Reading a nanobody interface through its mutants

The target is a fungal N-terminal domain-containing protein from Aspergillus, possibly a single domain of it: MTEEPFDYNELLMQISVNLTNALNTFGASSPQYQSILSILKDCLATIEKDKERNRHNLDPDMLSIAMEFLEIGK

The starting binder is a nanobody: QVQLQESGGGVVGPGGSLRLACAFSGRVSSILTSAWFRQTPGEERDFVAAIPPFSTGGSYGDFVEGRFTITRDNAKNTVNLQMNFLKPEDTADYYCAASRFVPFDGEYDYWGQGTQVTVSS

A model of the two together, with the target as the first chain:
């Protein structure tokens, strides 16, 4: 049995939950929101580096939600 | 759910090195932060190191003084702690921890059973 492949959709969903909670609790300019946004940026950069292996499995809705959080934090 | 299993503990002399590993199983893709803590009997846990996913850099407790390095291997679903220049005061049970949330309160969701590191003189 092979180990499960890493699921970037699950990770992006979990990051989005963290960002929603931090946005509602601390606001978009808070260190808390910005630190989670940094995790999101690192995740997206990794996906981009592996795009032929990873992007074929990304849910477009998850990616669209991630991009909205980036805009909020600008 | 996520299960954590530590390995790599043992007995070394002062100045020696050990490499601890923590293997994740279950819903591993939801883990945002991984960490190592240590504890001696009768004392509170001490923060050793933490690393977010895909980061090449971790954060460390003050007592580490550049001697330990935390890394995460996403292909193997492991978090490793390289421990160099070990001192007798590093003797402790070392625990892996992980969280689905950035732990602003220092609390982690999942814990391993621990692995003993003994630095004998």

The site is largely helical. The target offers nonpolar side chains such as L11, I15, I36 and I39, polar ones such as E10, Q14 and N18, and a loop carrying F6 and D7. All structures and binding effects here are computed estimates that only experiments could confirm. Residues are numbered sequentially along each chain, without an antibody numbering scheme. Every replacement is in the binder, and each mutant is built from and compared with the current lead, initially the starting nanobody.

What does R27I+S30R do in CDR1?

Prediction: The mutant ranks far worse. Originally R27 forms a salt bridge with the target's E10, and S30 rests against its E10 and Q14. Isoleucine cannot pair charges and arginine may crowd position 30, but the modelled pose is too uncertain to show new contacts.

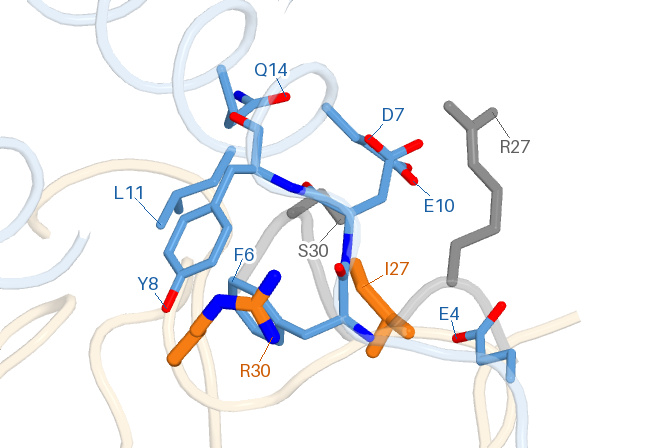
R27I+S30R laid onto the earlier pose near target E10 and Q14, with old side chains gray, new ones orange and target residues blue. The close-ups each come from a single predicted structure, whose polar contacts are dashed; the text follows the consensus of the predictions, so the two can differ.

How does F54Y+F101N fare?

Prediction: It ranks worse. In CDR2, F54 lies among the target's F6, Y8, L11, D42, C43 and T46; tyrosine keeps all but D42. In CDR3, N101 retains phenylalanine's contact with target N18 and adds a hydrogen bond. Burying a hydroxyl or removing a nonpolar ring may cost more than that bond returns.

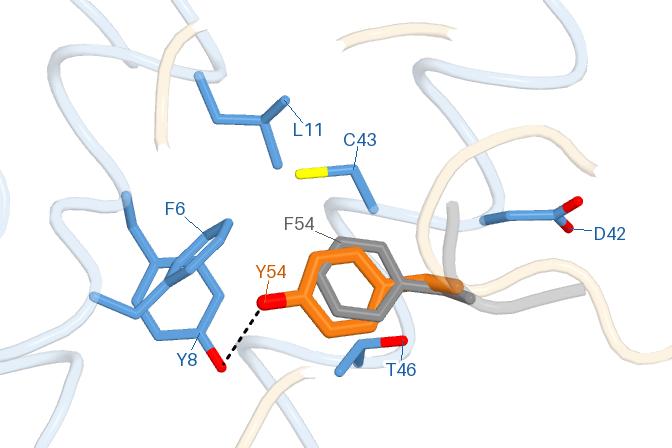
F54Y among target F6, Y8, L11 and C43.

What about F54L+R100N?

Prediction: This mutant ranks better and becomes the current lead. Leucine also keeps all of phenylalanine's partners except target D42. Binder P53 now reaches the target's L11 and C43, and binder F101 its V17, suggesting that a smaller side chain lets the loops settle. In CDR3, N100 preserves arginine's backbone hydrogen bonds to target Q14 and N18.

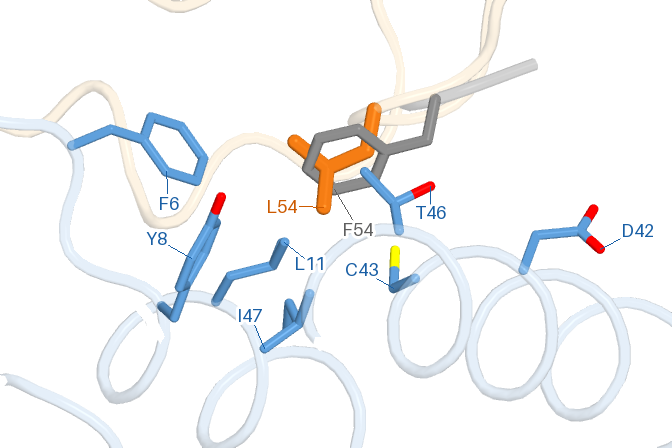
F54L beside target L11, C43 and T46.

Suppose we try L54F+N100K?

Prediction: The calculation disfavors it. Phenylalanine regains target D42 and K100 keeps the backbone bonds, but the contacts just gained by binder P53 and F101 disappear. That fits the settling idea, although lysine could share responsibility.

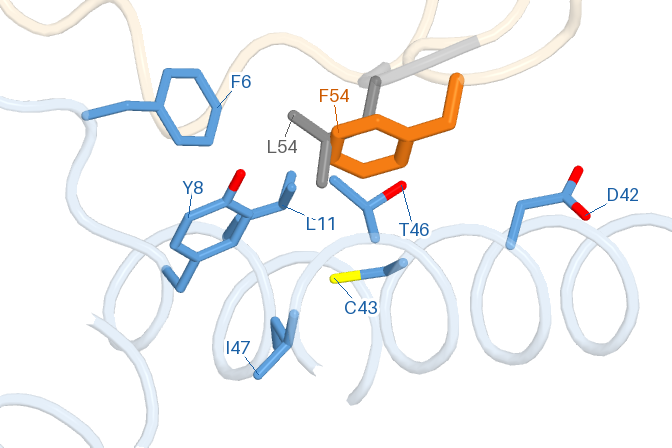
L54F beside target L11, D42 and C43.

Where does P53V+N100R land?

Prediction: It ranks higher and takes over as the current lead. In CDR2, proline touches the target's L11, I39 and C43, valine only L11, and binder L54 loses target F6 and Y8. The restored R100 keeps the backbone bonds. These contacts do not explain the gain. The lead now differs from the start only by P53V+F54L, so improvement does not require N100.

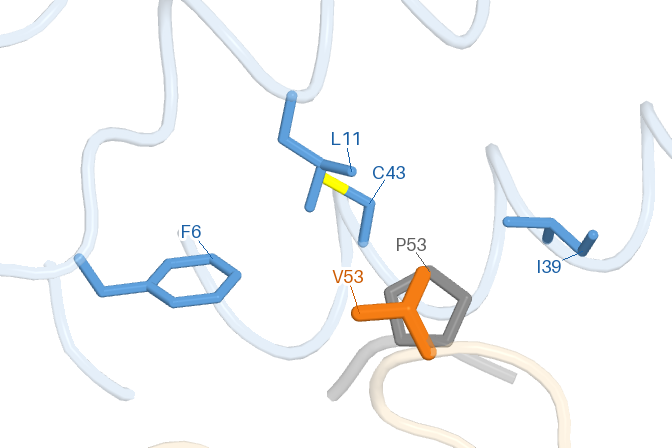
P53V near target L11, I39 and C43.

What follows from G26D+S29P in CDR1?

Prediction: Predicted binding is reduced. G26 only grazes target E4, while S29 contacts target D7 and E10 and hydrogen-bonds to the D7 backbone. Neither new residue holds a steady contact. Proline cannot donate that bond, and aspartate brings negative charge toward an acidic patch; either may matter.

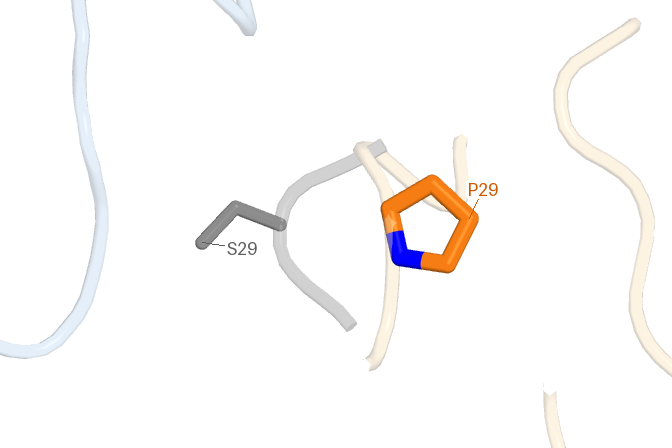
S29P, with the old binder laid onto the new pose and no target residue near enough to draw.

And G26N+S55N?

Prediction: The mutant ranks lower. G26 and CDR2's S55 merely brush target E4 and D42, respectively, and neither asparagine finds a stable partner. Binder V53 and L54 gain target F6, while binder P52 loses target I39. Perhaps small residues here help the loops keep their shape.

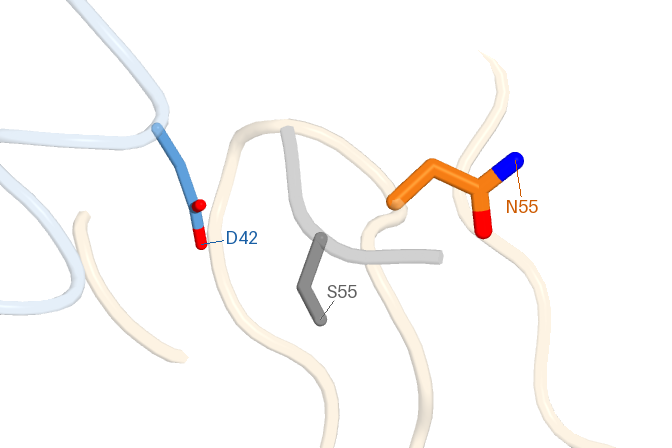
S55N near target D42.

How does L54F+R100K compare?

Prediction: Predicted binding is essentially unchanged, and the current lead stays. Leucine touches target C43 and T46; phenylalanine adds the target's F6, Y8, L11 and D42. K100 retains the backbone bonds, while binder F101 loses target N18. Broader contact need not mean a better design.

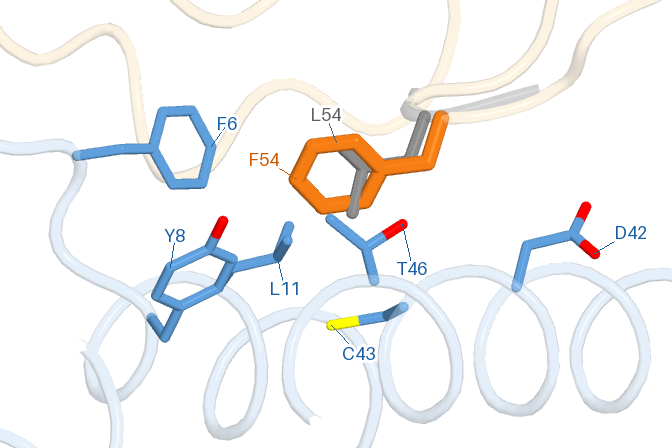
L54F among target F6, Y8, L11 and T46.

What happens with G26L+S29F?

Prediction: The calculation strongly disfavors it. L26 makes no lasting contact. F29 still lies against target D7 and E10 but lacks serine's hydrogen bond, and a nonpolar ring is probably a poor neighbor for these acidic residues.

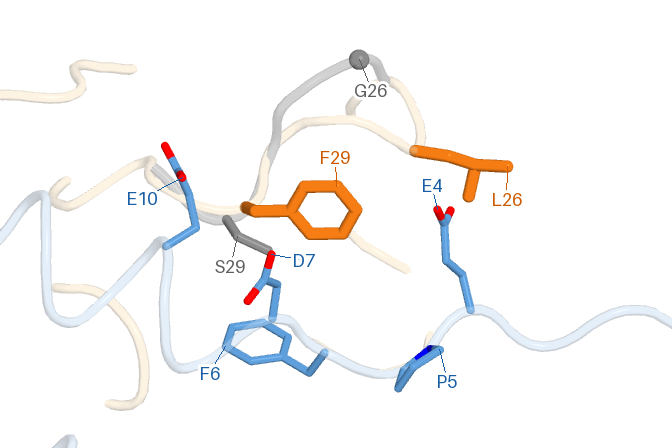
G26L+S29F near target E4, D7 and E10.

What is the effect of L32M+F104L?

Prediction: It ranks worse. In CDR1, methionine keeps leucine's contacts with target Q14, I15 and N18 and extends to I39. In CDR3, position 104 trades target Q32 and I36 for F26, and binder F101 loses target V17 and N18. A shifted CDR3 or methionine's greater flexibility might be the cost.

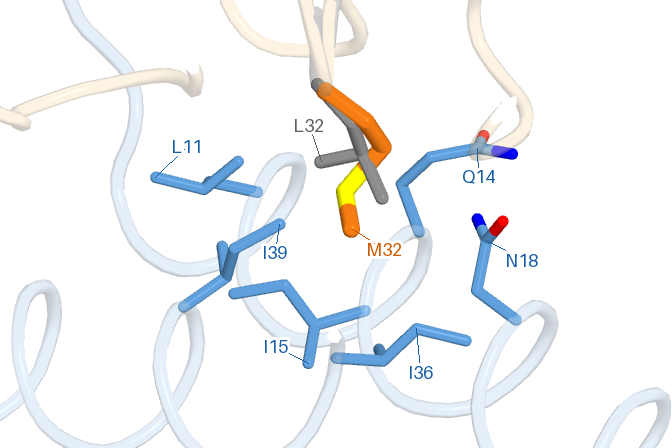
L32M beside target Q14, I15, N18 and I39.

Where would you place I31Y+L54Q?

Prediction: It ranks far lower, with no dependable pose. In the lead, CDR1's I31 skims target L11, and L54 meets target C43 and T46. Tyrosine adds bulk and glutamine brings an amide to a largely nonpolar patch, so either could disturb the fit.

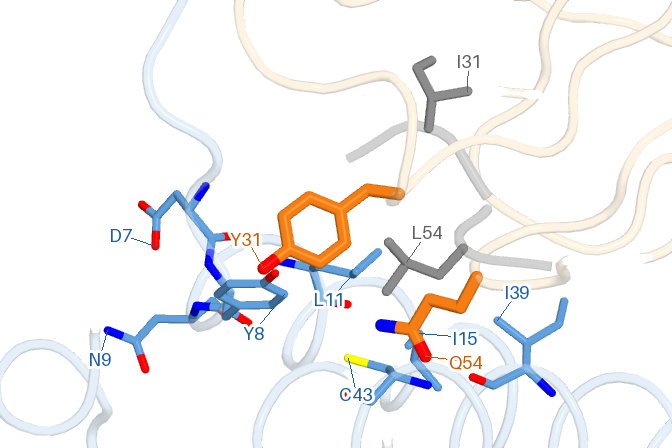
I31Y+L54Q laid onto the earlier pose near target L11, I39 and C43.

What comes of R27I+F101H?

Prediction: Predicted binding is reduced. R27 only skirts target E4 and E10 in this lead, and isoleucine stays marginal at E10. F101 lies against target V17 and N18, whereas histidine scarcely reaches N18. Binder V102 also loses its backbone hydrogen bond to target N18, suggesting a looser CDR3.

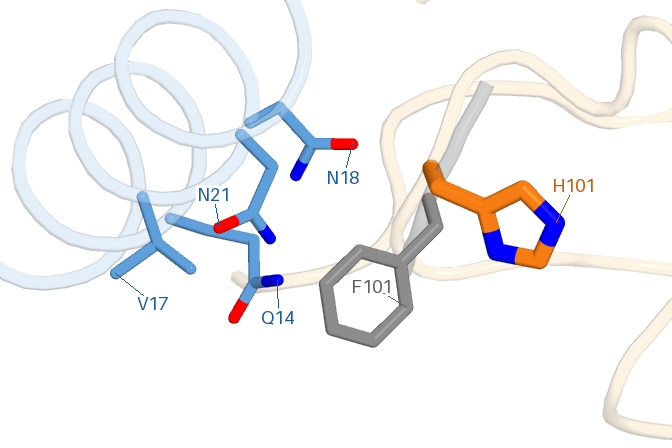
F101H near target V17 and N18.

How about G26A+S29G?

Prediction: This mutant ranks worse. A26 has no consistent partner, and G29 gives up serine's contacts with target D7 and E10, hydrogen bond included, for glancing ones with target F6 and L11. Every mutant that replaces S29 loses that bond, but each also replaces G26, so the causes stay entangled.

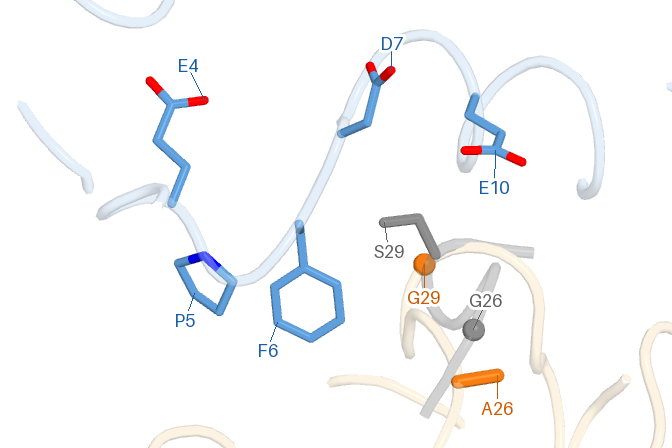
G26A+S29G near target F6, D7 and E10.

What do you expect of R27T+L54S?

Prediction: It is heavily disfavored, and its pose cannot be trusted. Threonine removes a positive charge near target E4 and E10, while serine removes most of the nonpolar side chain that meets target C43 and T46. Both losses are plausible causes.

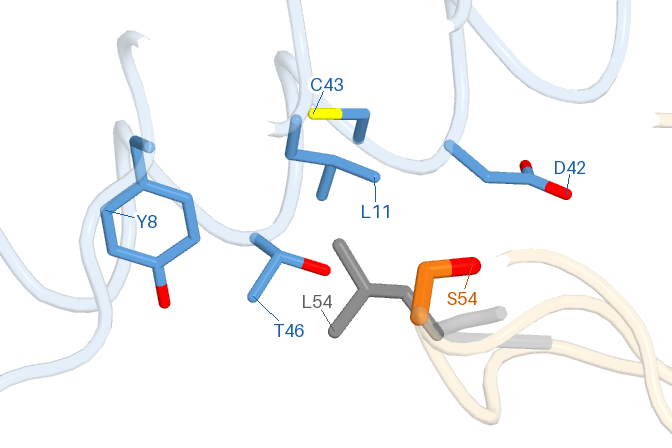
L54S near target L11, C43 and T46.

How does S30T+F104N fare?

Prediction: The calculation favors it, making it the current lead. T30 touches target E10 as serine does. N104 gives up phenylalanine's contacts with target Q32 and I36 and makes no steady new ones. Binder P103 gains target Q32, while binder F101 loses target V17 and N18. An exposed position may suit asparagine, but the contacts leave the gain unexplained, and neither replacement is tested alone.

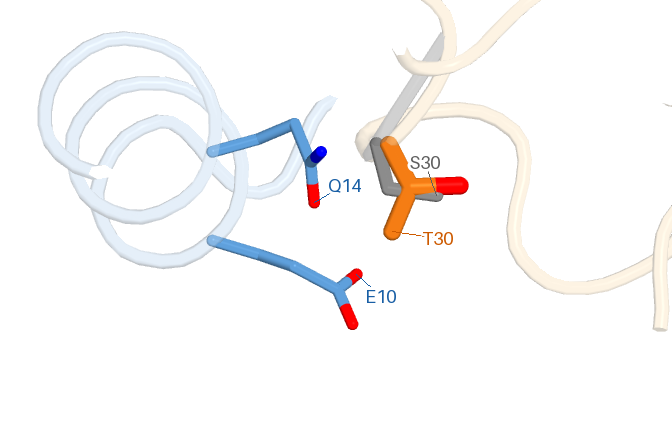
S30T beside target E10 and Q14.

What does L54F+P103T bring?

Prediction: It ranks lower. Leucine here touches target F6, C43 and T46, and phenylalanine adds the target's Y8, L11 and D42. T103, however, loses proline's contact with target Q32. Proline's rigidity may help hold CDR3, though the change at 54 could also contribute.

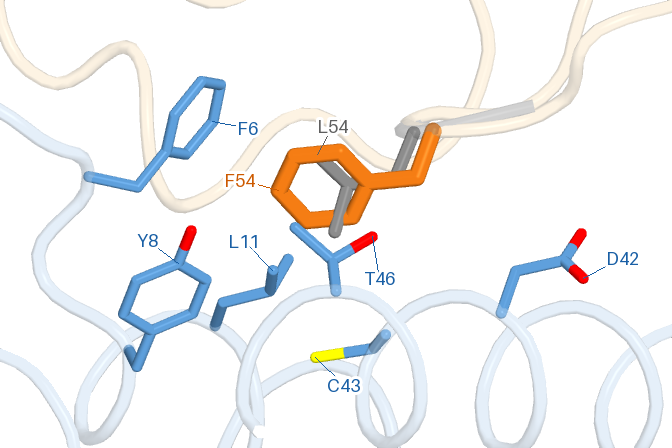
L54F among target F6, Y8, L11 and D42.

And what of T30Y+V53I?

Prediction: It ranks much worse. Like valine, I53 touches target F6. Y30 keeps threonine's contact with target E10, adds the target's F6 and L11, and hydrogen-bonds with its D7 and Q14. Yet binder S29 loses its hold on target D7, and binder R27 loses the salt bridge to target E10 seen in this lead. The large ring seems to displace its neighbors' interactions.

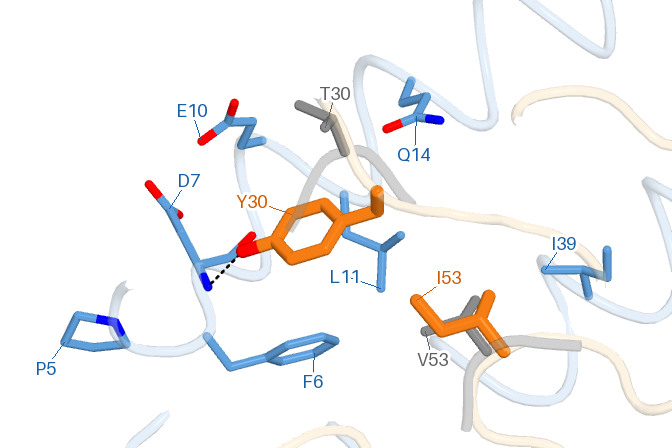
T30Y+V53I near target F6, D7, E10 and L11.

The best design overall carries S30T+P53V+F54L+F104N. It ranks far better than the start, with a confidently modelled interface: QVQLQESGGGVVGPGGSLRLACAFSGRVSTILTSAWFRQTPGEERDFVAAIPVLSTGGSYGDFVEGRFTITRDNAKNTVNLQMNFLKPEDTADYYCAASRFVPNDGEYDYWGQGTQVTVSS

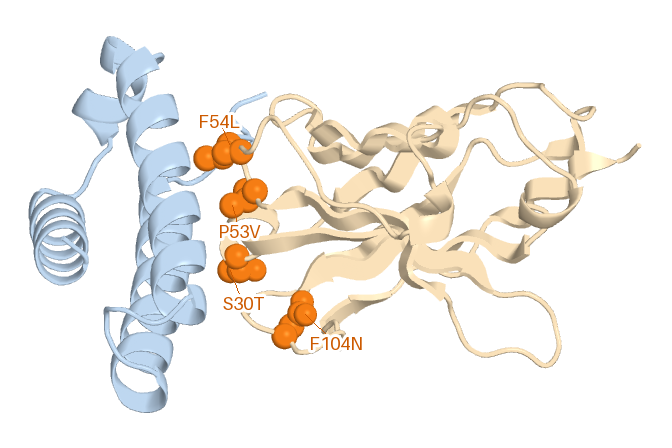
The final complex, with target pale blue, binder pale orange and side chains that differ from the start as orange spheres.

What, then, does this target want? At its acidic D7 and E10, the predictions favor a binder with positive R27, a small hydrogen-bond donor at 29 and a compact residue such as threonine at 30, preceded by glycine at 26. They favor moderate nonpolar side chains elsewhere: L32 against target I15, P52 against target I39, V53 and L54 at target F6, and L54 also at target C43 and T46. In CDR3, the backbone of R100 and V102 bonds to the target's Q14 and N18 region, V102 meets target I36 and P103 meets target Q32. F101 appears worth keeping, while 104 can be polar.

Because the replacements come in pairs, these preferences are inferences. The predictions argue against bulk at binder positions 29 to 31, polar side chains at 54, and adding contacts at the expense of established hydrogen bonds and salt bridges.